# Recognizing a Two-Tyrosine Strand and an Arginine Loop: A Minibinder Case Study

The target is a DUF4183 domain-containing protein from a Euryarchaeota archaeon, and the sequence shown may be one domain of it. The binder is a 73-residue helical minibinder. The structures and outcomes below are likely but unverified: a structural model computes them, and none has been measured.

Target sequence: MAIGGVERLTLMTPTCAHSVGSDVSITVPGPGMIVAYAKVWVALDHTAGSTDQIVITVNATTICTRDLWAGDALASFSLPTDYYYYNVPVVRPFAIAAAGTYTYGVNGVMLQGASPGDGIHKSVLLLVFYPG

Starting binder sequence: SNRHYSPKDLKGVAKALQHHYDHAKDDMSKKKQKDFKKLFKELEKVIKKGEKTGKVDQKKANELIEKMMDGFA

The predicted pose of the binder on its target:
Amino acid sequence: MAIGGVERLTLMTPTCAHSVGSDVSITVPGPGMIVAYAKVWVALDHTAGSTDQIVITVNATTICTRDLWAGDALASFSLPTDYYYYNVPVVRPFAIAAAGTYTYGVNGVMLQGASPGDGIHKSVLLLVFYPG
Amino acid sequence: SNRHYSPKDLKGVAKALQHHYDHAKDDMSKKKQKDFKKLFKELEKVIKKGEKTGKVDQKKANELIEKMMDGFA
Repeated sequence: MAIGGVERLTLMTPTCAHSVGSDVSITVPGPGMIVAYAKVWVALDHTAGSTDQIVITVNATTICTRDLWAGDALASFSLPTDYYYYNVPVVRPFAIAAAGTYTYGVNGVMLQGASPGDGIHKSVLLLVFYPG
Repeated sequence: SNRHYSPKDLKGVAKALQHHYDHAKDDMSKKKQKDFKKLFKELEKVIKKGEKTGKVDQKKANELIEKMMDGFA
């Protein structure tokens, strides 16, 4: 298995962005499944009256599709103006057809309520290979 | 990333950088802490000048923000 982490601010916008330094690589001997386990610490720069929502993904490229495998966090419009921190879990399987080295990283995007101070502050990514 | 910043945008980014530094500083070397503080003061000058003139030095702002983000971990 392979594990990595990064403590580097990546500012979030409505455009999908890759968390620089989040990438982890695993070399596998044949077909099977790689399961990614991530915990991503985010901050939402919240203004009362706005709903702020961030989507967090793990992918091989910079893709922020909000699907079953994505994580998210939300600060409700009714919360006071402040910074709100969340730990966002992501668990995602990847089917693997052949031996090789596979690299995955953390991405994020603001779905709504984007503010200049929204960001990913740190992440941990664990990759586990299951033969078969 | 080369982003266009207003002075208000830069204040928001500066707040995010300060918040990140506050929780990361105990894991940073003394040199990296000193470098962050120097760059943060430069960013504050860019913000103040942008507020006075109505025009933000976009190249300097982007360079400072990238350097400060790169200086973590």

In the starting model, the binder meets the target through helix 1, helix 3 and the short C-terminal tail. On helix 1, binder His19 packs against target Tyr83 and hydrogen-bonds to target Tyr85, two strand residues. Its neighbor His20 packs on Leu9, a loop residue, and both packs on and hydrogen-bonds to His121 on a strand. On helix 3, binder Glu66 and Asp70 form salt bridges with target Arg8, while Met69 lies against Leu9 and Leu11. In the tail, Phe72 packs on Leu9, and the backbone of Ala73 hydrogen-bonds with that of target Glu7.

Each mutant below is compared with the parent, the best design up to that point. The first parent is the starting design.

## p.His19Met

This substitution replaces the helix 1 histidine that packs on target Tyr83 and hydrogen-bonds to Tyr85. Methionine is flexible and nonpolar, so it can offer packing but not an equivalent hydrogen bond.

The mutant is predicted to be tolerated, with no real change, and the parent stays. Met19 packs on both tyrosines. Broader packing may offset the lost hydrogen bond, since a thioether side chain sits comfortably against aromatic rings. Nearby, Gly12 gains a backbone hydrogen bond to Tyr83, and Val13 now packs on Pro116, but Met69 loses its packing on Leu9.

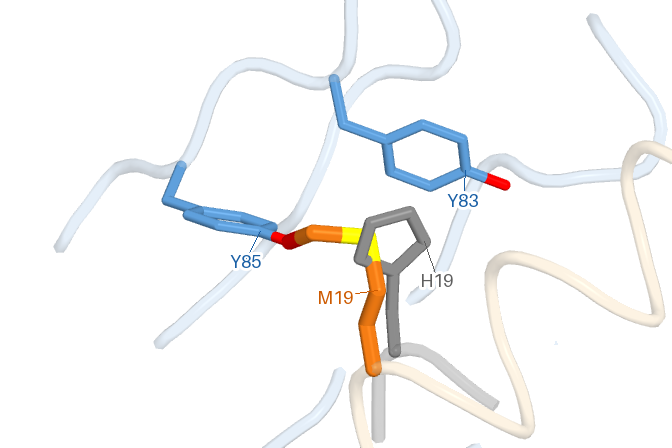
Close-up of p.His19Met, with the old side chain in gray, the new one in orange and target residues Tyr83 and Tyr85 in blue. Only one of the repeated predictions is pictured each time, with dashes for its possible hydrogen bonds; the text counts only contacts that most of the models share.

## p.Asp70Trp

Asp70, on helix 3, forms a salt bridge with target Arg8. Tryptophan exchanges that negative charge for a large aromatic surface.

The prediction is again neutral, and the parent is unchanged. Trp70 packs on Arg8 and reaches Val20 as well. The likely reason is that an aromatic ring can stack on arginine's flat, charged end, making up for the missing charge pair.

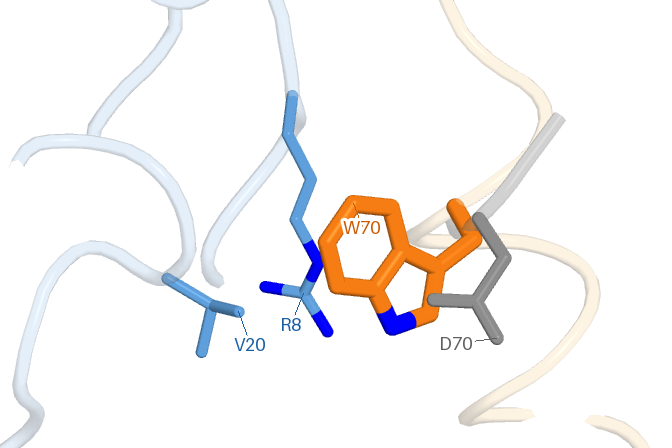
Close-up of p.Asp70Trp beside target residues Arg8 and Val20.

## p.Met69Tyr

One position earlier on helix 3, Met69 packs on target Leu9 and Leu11, a greasy patch of loop. Tyrosine is also able to pack, but it is bulkier, more rigid and carries a hydroxyl group.

The substitution is predicted to be damaging, so the parent is kept. The model finds no reliable placement for this mutant, which leaves no new contacts to interpret. A rigid, partly polar ring may simply suit the two leucines less well than a flexible, nonpolar chain.

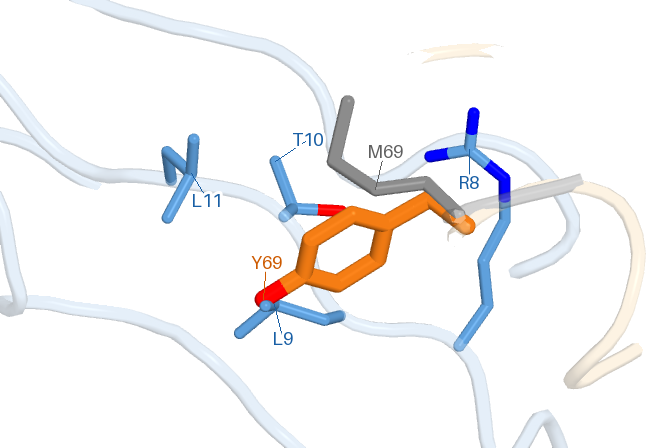
Close-up of p.Met69Tyr, laid onto the parent's pose, near target residues Arg8, Leu9, Thr10 and Leu11.

## p.Gly12Tyr + p.Val13Tyr + p.Leu17His

These three positions lie on helix 1 and touch the target only lightly in the parent: Gly12 at Pro116, Val13 at Leu11 and Pro116, and Leu17 at Leu9. The mutant adds two large aromatic side chains and turns a nonpolar leucine into a polar histidine.

Together, the changes are predicted to be damaging, and the parent remains in place. No dependable binding arrangement emerges. Crowding by the two tyrosines is a plausible cause, but the three effects cannot be separated here.

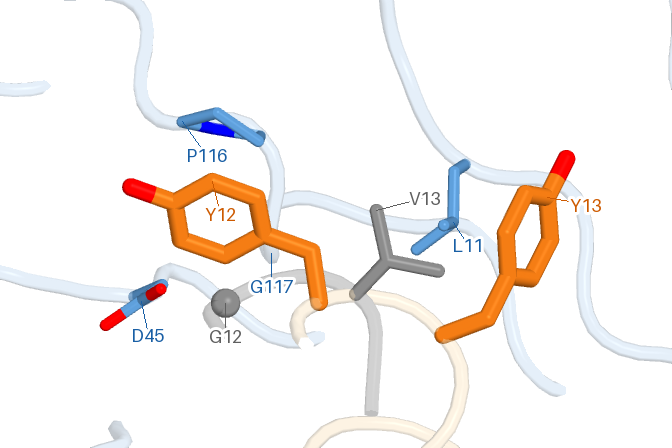
Close-up of p.Gly12Tyr and p.Val13Tyr near target residues Leu11, Asp45, Pro116 and Gly117.

## p.Ala16Lys

Ala16 sits on helix 1 and lightly touches target Tyr83 and Gly117. Lysine puts a long, positively charged chain where there was a single methyl group.

This mutant is predicted to be damaging, and the parent stands. Its position on the target cannot be modelled with any certainty. The added length is probably hard to fit beside the helix, although this substitution alone cannot distinguish size from charge.

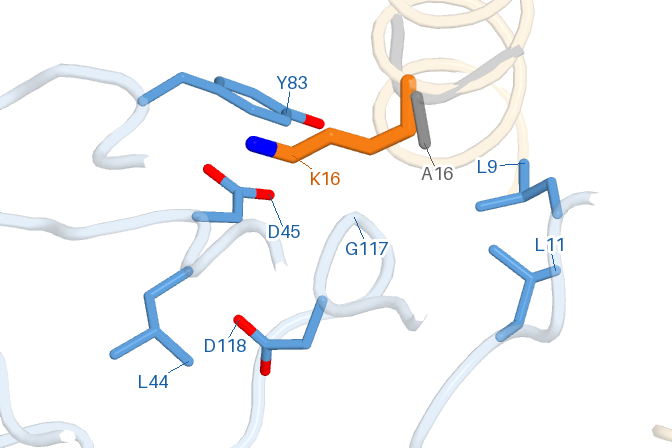
Close-up of p.Ala16Lys, laid onto the parent's pose, near target residues Leu9, Leu11, Leu44, Asp45, Tyr83, Gly117 and Asp118.

## p.Asp70Ser

Position 70 returns, with the salt bridge to target Arg8 still present in the parent. Serine is small, polar and uncharged.

The mutant is predicted to be tolerated, about level with the parent, which is retained. Ser70 hydrogen-bonds to Arg8. Polar contact thus appears to be an acceptable substitute for full charge pairing, just as aromatic packing was for tryptophan.

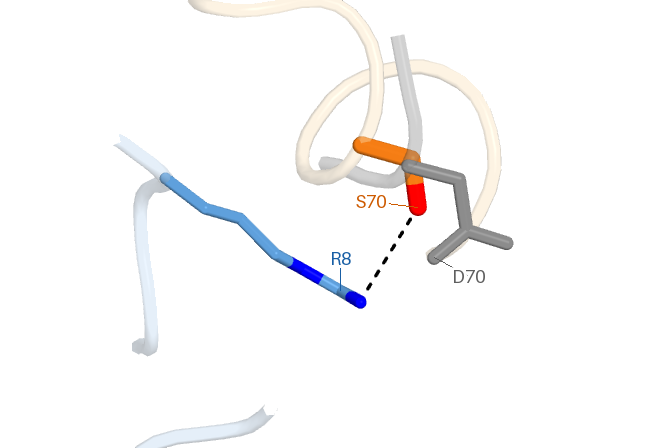
Close-up of p.Asp70Ser beside target residue Arg8.

## p.Ala24Pro

Ala24 lies farther along helix 1 and has no steady contact with the target. Proline changes the backbone as much as the side chain.

The substitution is predicted to be damaging, and the parent is not replaced. The mutant has no trustworthy pose. Because no direct contact was at stake, the likelier problem is the helix itself: proline within a helix disturbs its regular backbone hydrogen bonding.

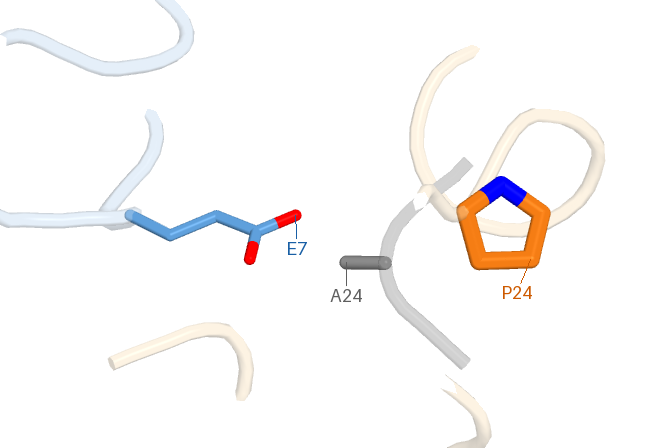
Close-up of p.Ala24Pro near target residue Glu7.

## p.Ala73Asp

Ala73 is the last residue of the binder, in the tail, where its backbone hydrogen-bonds with that of target Glu7. Aspartate adds a negative side chain next to a site containing both Glu7 and Arg8.

This mutant is predicted to be advantageous and becomes the new parent. The backbone bond to Glu7 disappears, and Asp73 makes only slight contact with Arg8. Elsewhere, Glu66 gives up its salt bridge with Arg8, while Lys15 on helix 1 packs on target Asp45 and forms a salt bridge with it. The gain may come partly from placing negative charge near Arg8, but the contacts do not settle the matter.

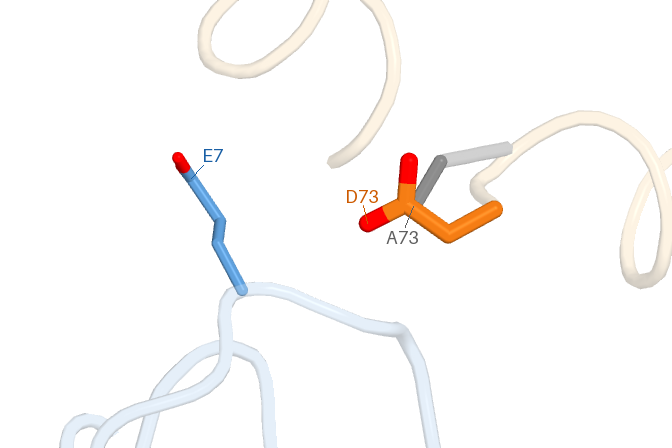
Close-up of p.Ala73Asp, with the old binder laid onto the new pose, near target residue Glu7.

## p.Arg3Lys

Arg3, in the N-terminal loop, packs on target Thr13. Lysine keeps the positive charge on a slimmer end group.

The exchange is predicted to be tolerated, leaving the Ala73Asp parent in place. Lys3 still packs on Thr13 and adds a hydrogen bond to its backbone. With charge and reach largely preserved, a neutral result is unsurprising.

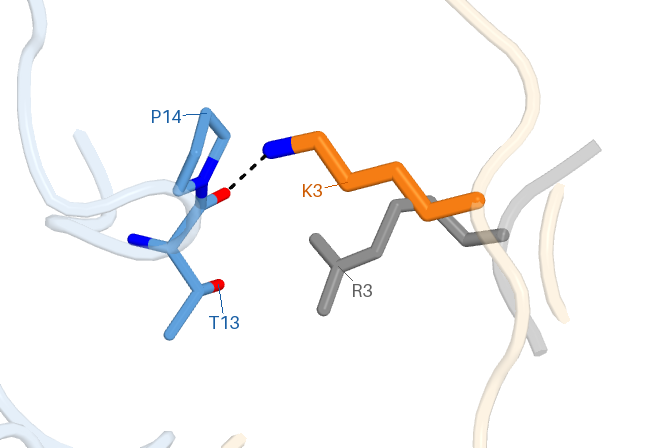
Close-up of p.Arg3Lys near target residues Thr13 and Pro14.

## p.Val13Tyr + p.His19Phe + p.His23Tyr

All three residues are on helix 1. In the parent, Val13 packs on target Leu11. His19 packs on Tyr83 and Tyr85 and hydrogen-bonds to Tyr85, and His23 packs on Trp41 and Tyr85 with its own hydrogen bond to Tyr85. The mutant makes this face more aromatic and bulkier.

The combination is predicted to be severely damaging, and the parent is kept. No reliable pose remains. Losing histidine's polar contacts or crowding the helix could each contribute, but the trial cannot assign blame to any one substitution.

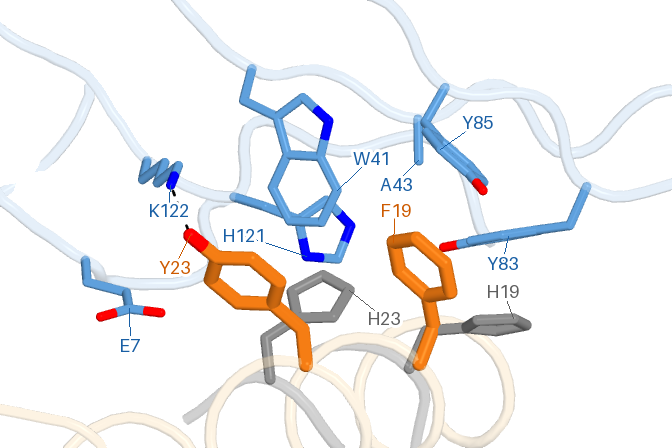
Close-up of p.His19Phe and p.His23Tyr near target residues Glu7, Trp41, Ala43, Tyr83, Tyr85, His121 and Lys122.

## p.His20Tyr

His20 now packs on target Glu7, Arg8, Leu9 and His121, and hydrogen-bonds to His121. Tyrosine retains an aromatic ring and a polar group, but is larger.

The mutant is predicted to be damaging, and the parent holds. Tyr20 in fact makes many contacts: it packs on Leu9, Leu11, Tyr83, Gly117 and His121, and hydrogen-bonds to His121 and the Gly117 backbone. Yet the whole pose shifts. Arg3, Ala16 and Leu17 gain packing on Pro14, Pro116 and Leu11, respectively, while Asp9 loses Pro116, Val13 loses Leu11 and Lys15 loses its packing on Asp45. The larger ring probably forces this rearrangement, whose cost outweighs the local gains.

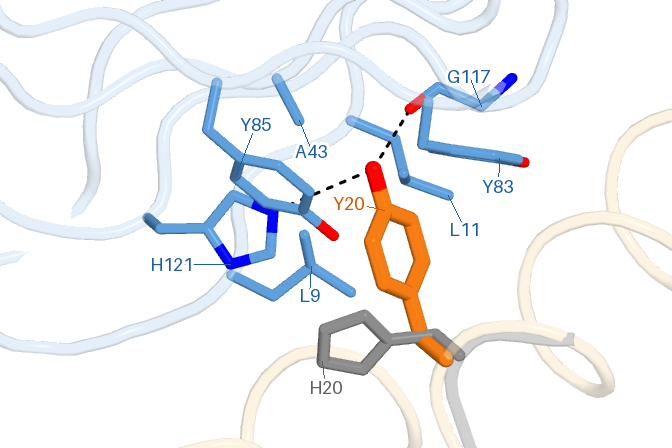
Close-up of p.His20Tyr, with the old binder laid onto the new pose, near target residues Leu9, Leu11, Ala43, Tyr83, Tyr85, Gly117 and His121.

## p.Ala16Met

In the current parent, Ala16 packs on target Leu9 and Gly117. Methionine is long like lysine, but uncharged.

The substitution is predicted to be severely damaging, so the parent continues. The model offers no reliable pose. As an uncharged side chain also fails here, size looks like a better explanation than charge.

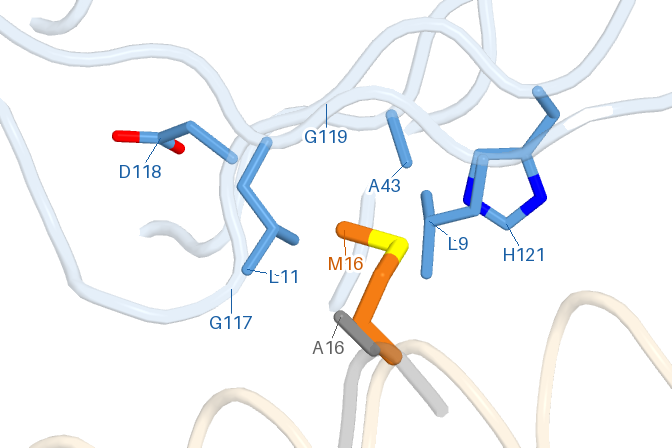
Close-up of p.Ala16Met near target residues Leu9, Leu11, Ala43, Gly117, Asp118, Gly119 and His121.

## p.His20Met

This mutant tests His20 again, replacing its polar ring with a flexible nonpolar chain.

It is predicted to be severely damaging, and the parent is retained. Met20 packs on the same four residues, Glu7, Arg8, Leu9 and His121, but the hydrogen bond to His121 is gone. Arg3 gains a hydrogen bond to the Thr13 backbone, and Met69 loses its packing on Leu11. The missing polar contact is a reasonable suspect, though hardly a full account of so large a drop.

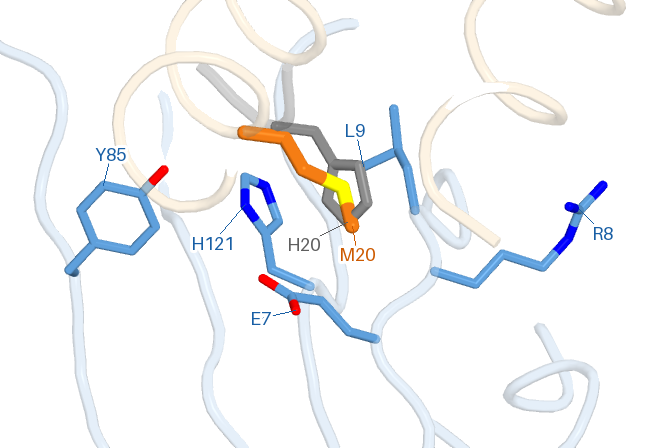
Close-up of p.His20Met near target residues Glu7, Arg8, Leu9, Tyr85 and His121.

## p.Ala16Ile

Ala16 still packs on Leu9 and Gly117 of the target. Isoleucine is shorter than methionine but branched close to the backbone.

The result is predicted to be severely damaging, with the parent unchanged. Once more, no pose can be relied on. Lysine, methionine and isoleucine differ in charge and shape but all exceed alanine in size, which points to a tight fit.

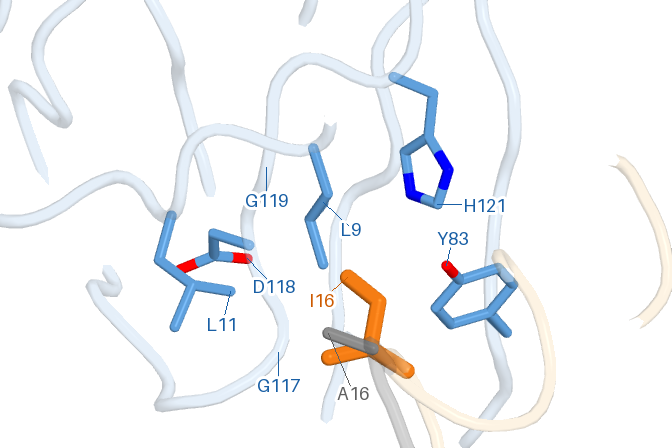
Close-up of p.Ala16Ile near target residues Leu9, Leu11, Tyr83, Gly117, Asp118, Gly119 and His121.

## p.Met69Leu

Met69 on helix 3 packs on target Leu9 and Leu11. Leucine remains nonpolar, but is more compact.

The mutant is predicted to be advantageous and becomes the parent, carrying Met69Leu with Ala73Asp. Leu69 packs on Leu9, and its backbone hydrogen-bonds to Arg8, although packing on Leu11 is no longer seen. A compact nonpolar side chain seems to suit this leucine-lined spot, where tyrosine did not.

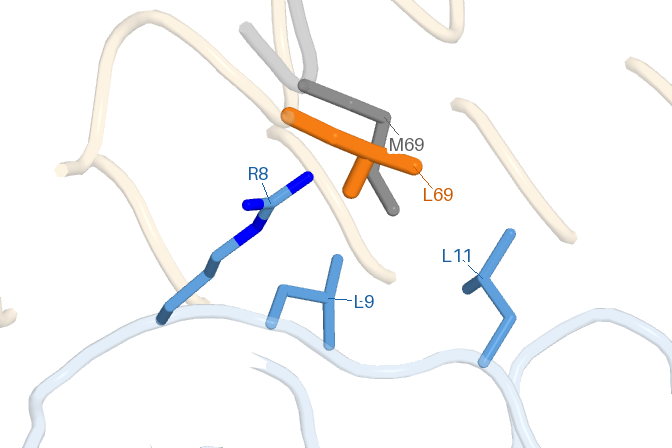
Close-up of p.Met69Leu near target residues Arg8, Leu9 and Leu11.

## p.Lys15Arg + p.Ala24Phe + p.Phe72Ser

Lys15, on helix 1, packs on target Asp45 and Tyr83 and forms a salt bridge with Asp45. Ala24, on the same helix, packs on Glu7. Phe72, in the tail, packs on Arg8. The mutant keeps the first charge, adds an aromatic ring at the second position and removes one at the third.

The set is predicted to be advantageous, and all three substitutions are carried forward. Arg15 keeps the salt bridge. Phe24 packs on Glu7, Trp41, His121 and Lys122, and Ser72 hydrogen-bonds to the Leu9 backbone. In addition, His19 packs on Tyr85, Asp27 on Glu7 and Leu69 on Leu11, while His20 loses its packing on Glu7 and Leu69 its backbone bond to Arg8. Phe24's wide new nonpolar contact is a likely contributor, but the three effects remain entangled.

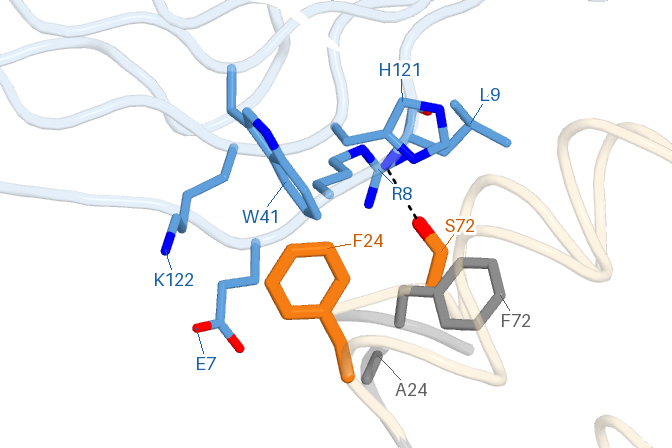
Close-up of p.Ala24Phe and p.Phe72Ser near target residues Glu7, Arg8, Leu9, Trp41, His121 and Lys122.

## The final design

This last mutant is the overall best, and is predicted to be far better than the starting design. It carries p.Lys15Arg, p.Ala24Phe, p.Met69Leu, p.Phe72Ser and p.Ala73Asp. Its interface is modelled with confidence, and Asp70 and Asp73 both form salt bridges with target Arg8.

Final binder sequence: SNRHYSPKDLKGVARALQHHYDHFKDDMSKKKQKDFKKLFKELEKVIKKGEKTGKVDQKKANELIEKMLDGSD

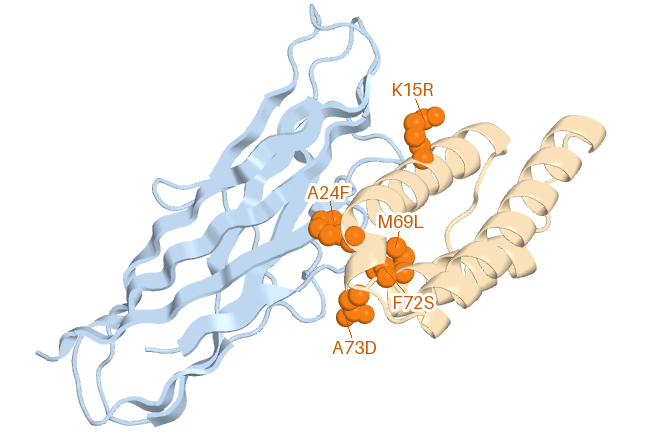
The whole final complex, with the target in pale blue, the binder in pale orange and the side chains that differ from the start as orange spheres.

## What this target wants from a binder

The predictions favor a helix 1 that fits closely and keeps its polar contacts. Position 16 should stay as small as alanine, since every larger side chain tried there is damaging. Position 20 favors histidine: tyrosine and methionine both do worse, even though each still packs well. Position 19 accepts histidine or methionine against Tyr83 and Tyr85, while His23 makes similar contacts but was changed only in a failed combination. A positive charge at position 15 suits Asp45. At position 24, phenylalanine appears in a successful combination, whereas proline is best avoided.

On helix 3, position 69 wants a compact nonpolar side chain against Leu9 and Leu11, with leucine preferred over methionine and tyrosine disfavored. Position 70 is forgiving: aspartate, serine and tryptophan each find a way to engage Arg8. In the tail, aspartate at position 73 is favored near that same arginine, and serine at 72 is promising but untested alone. Negative charge needs care, however, because Glu7 lies next to Arg8, and binder Asp27 already sits close to it. Above all, extra bulk on helix 1 is a risk unless, as Phe24 appears to, it finds open surface to cover.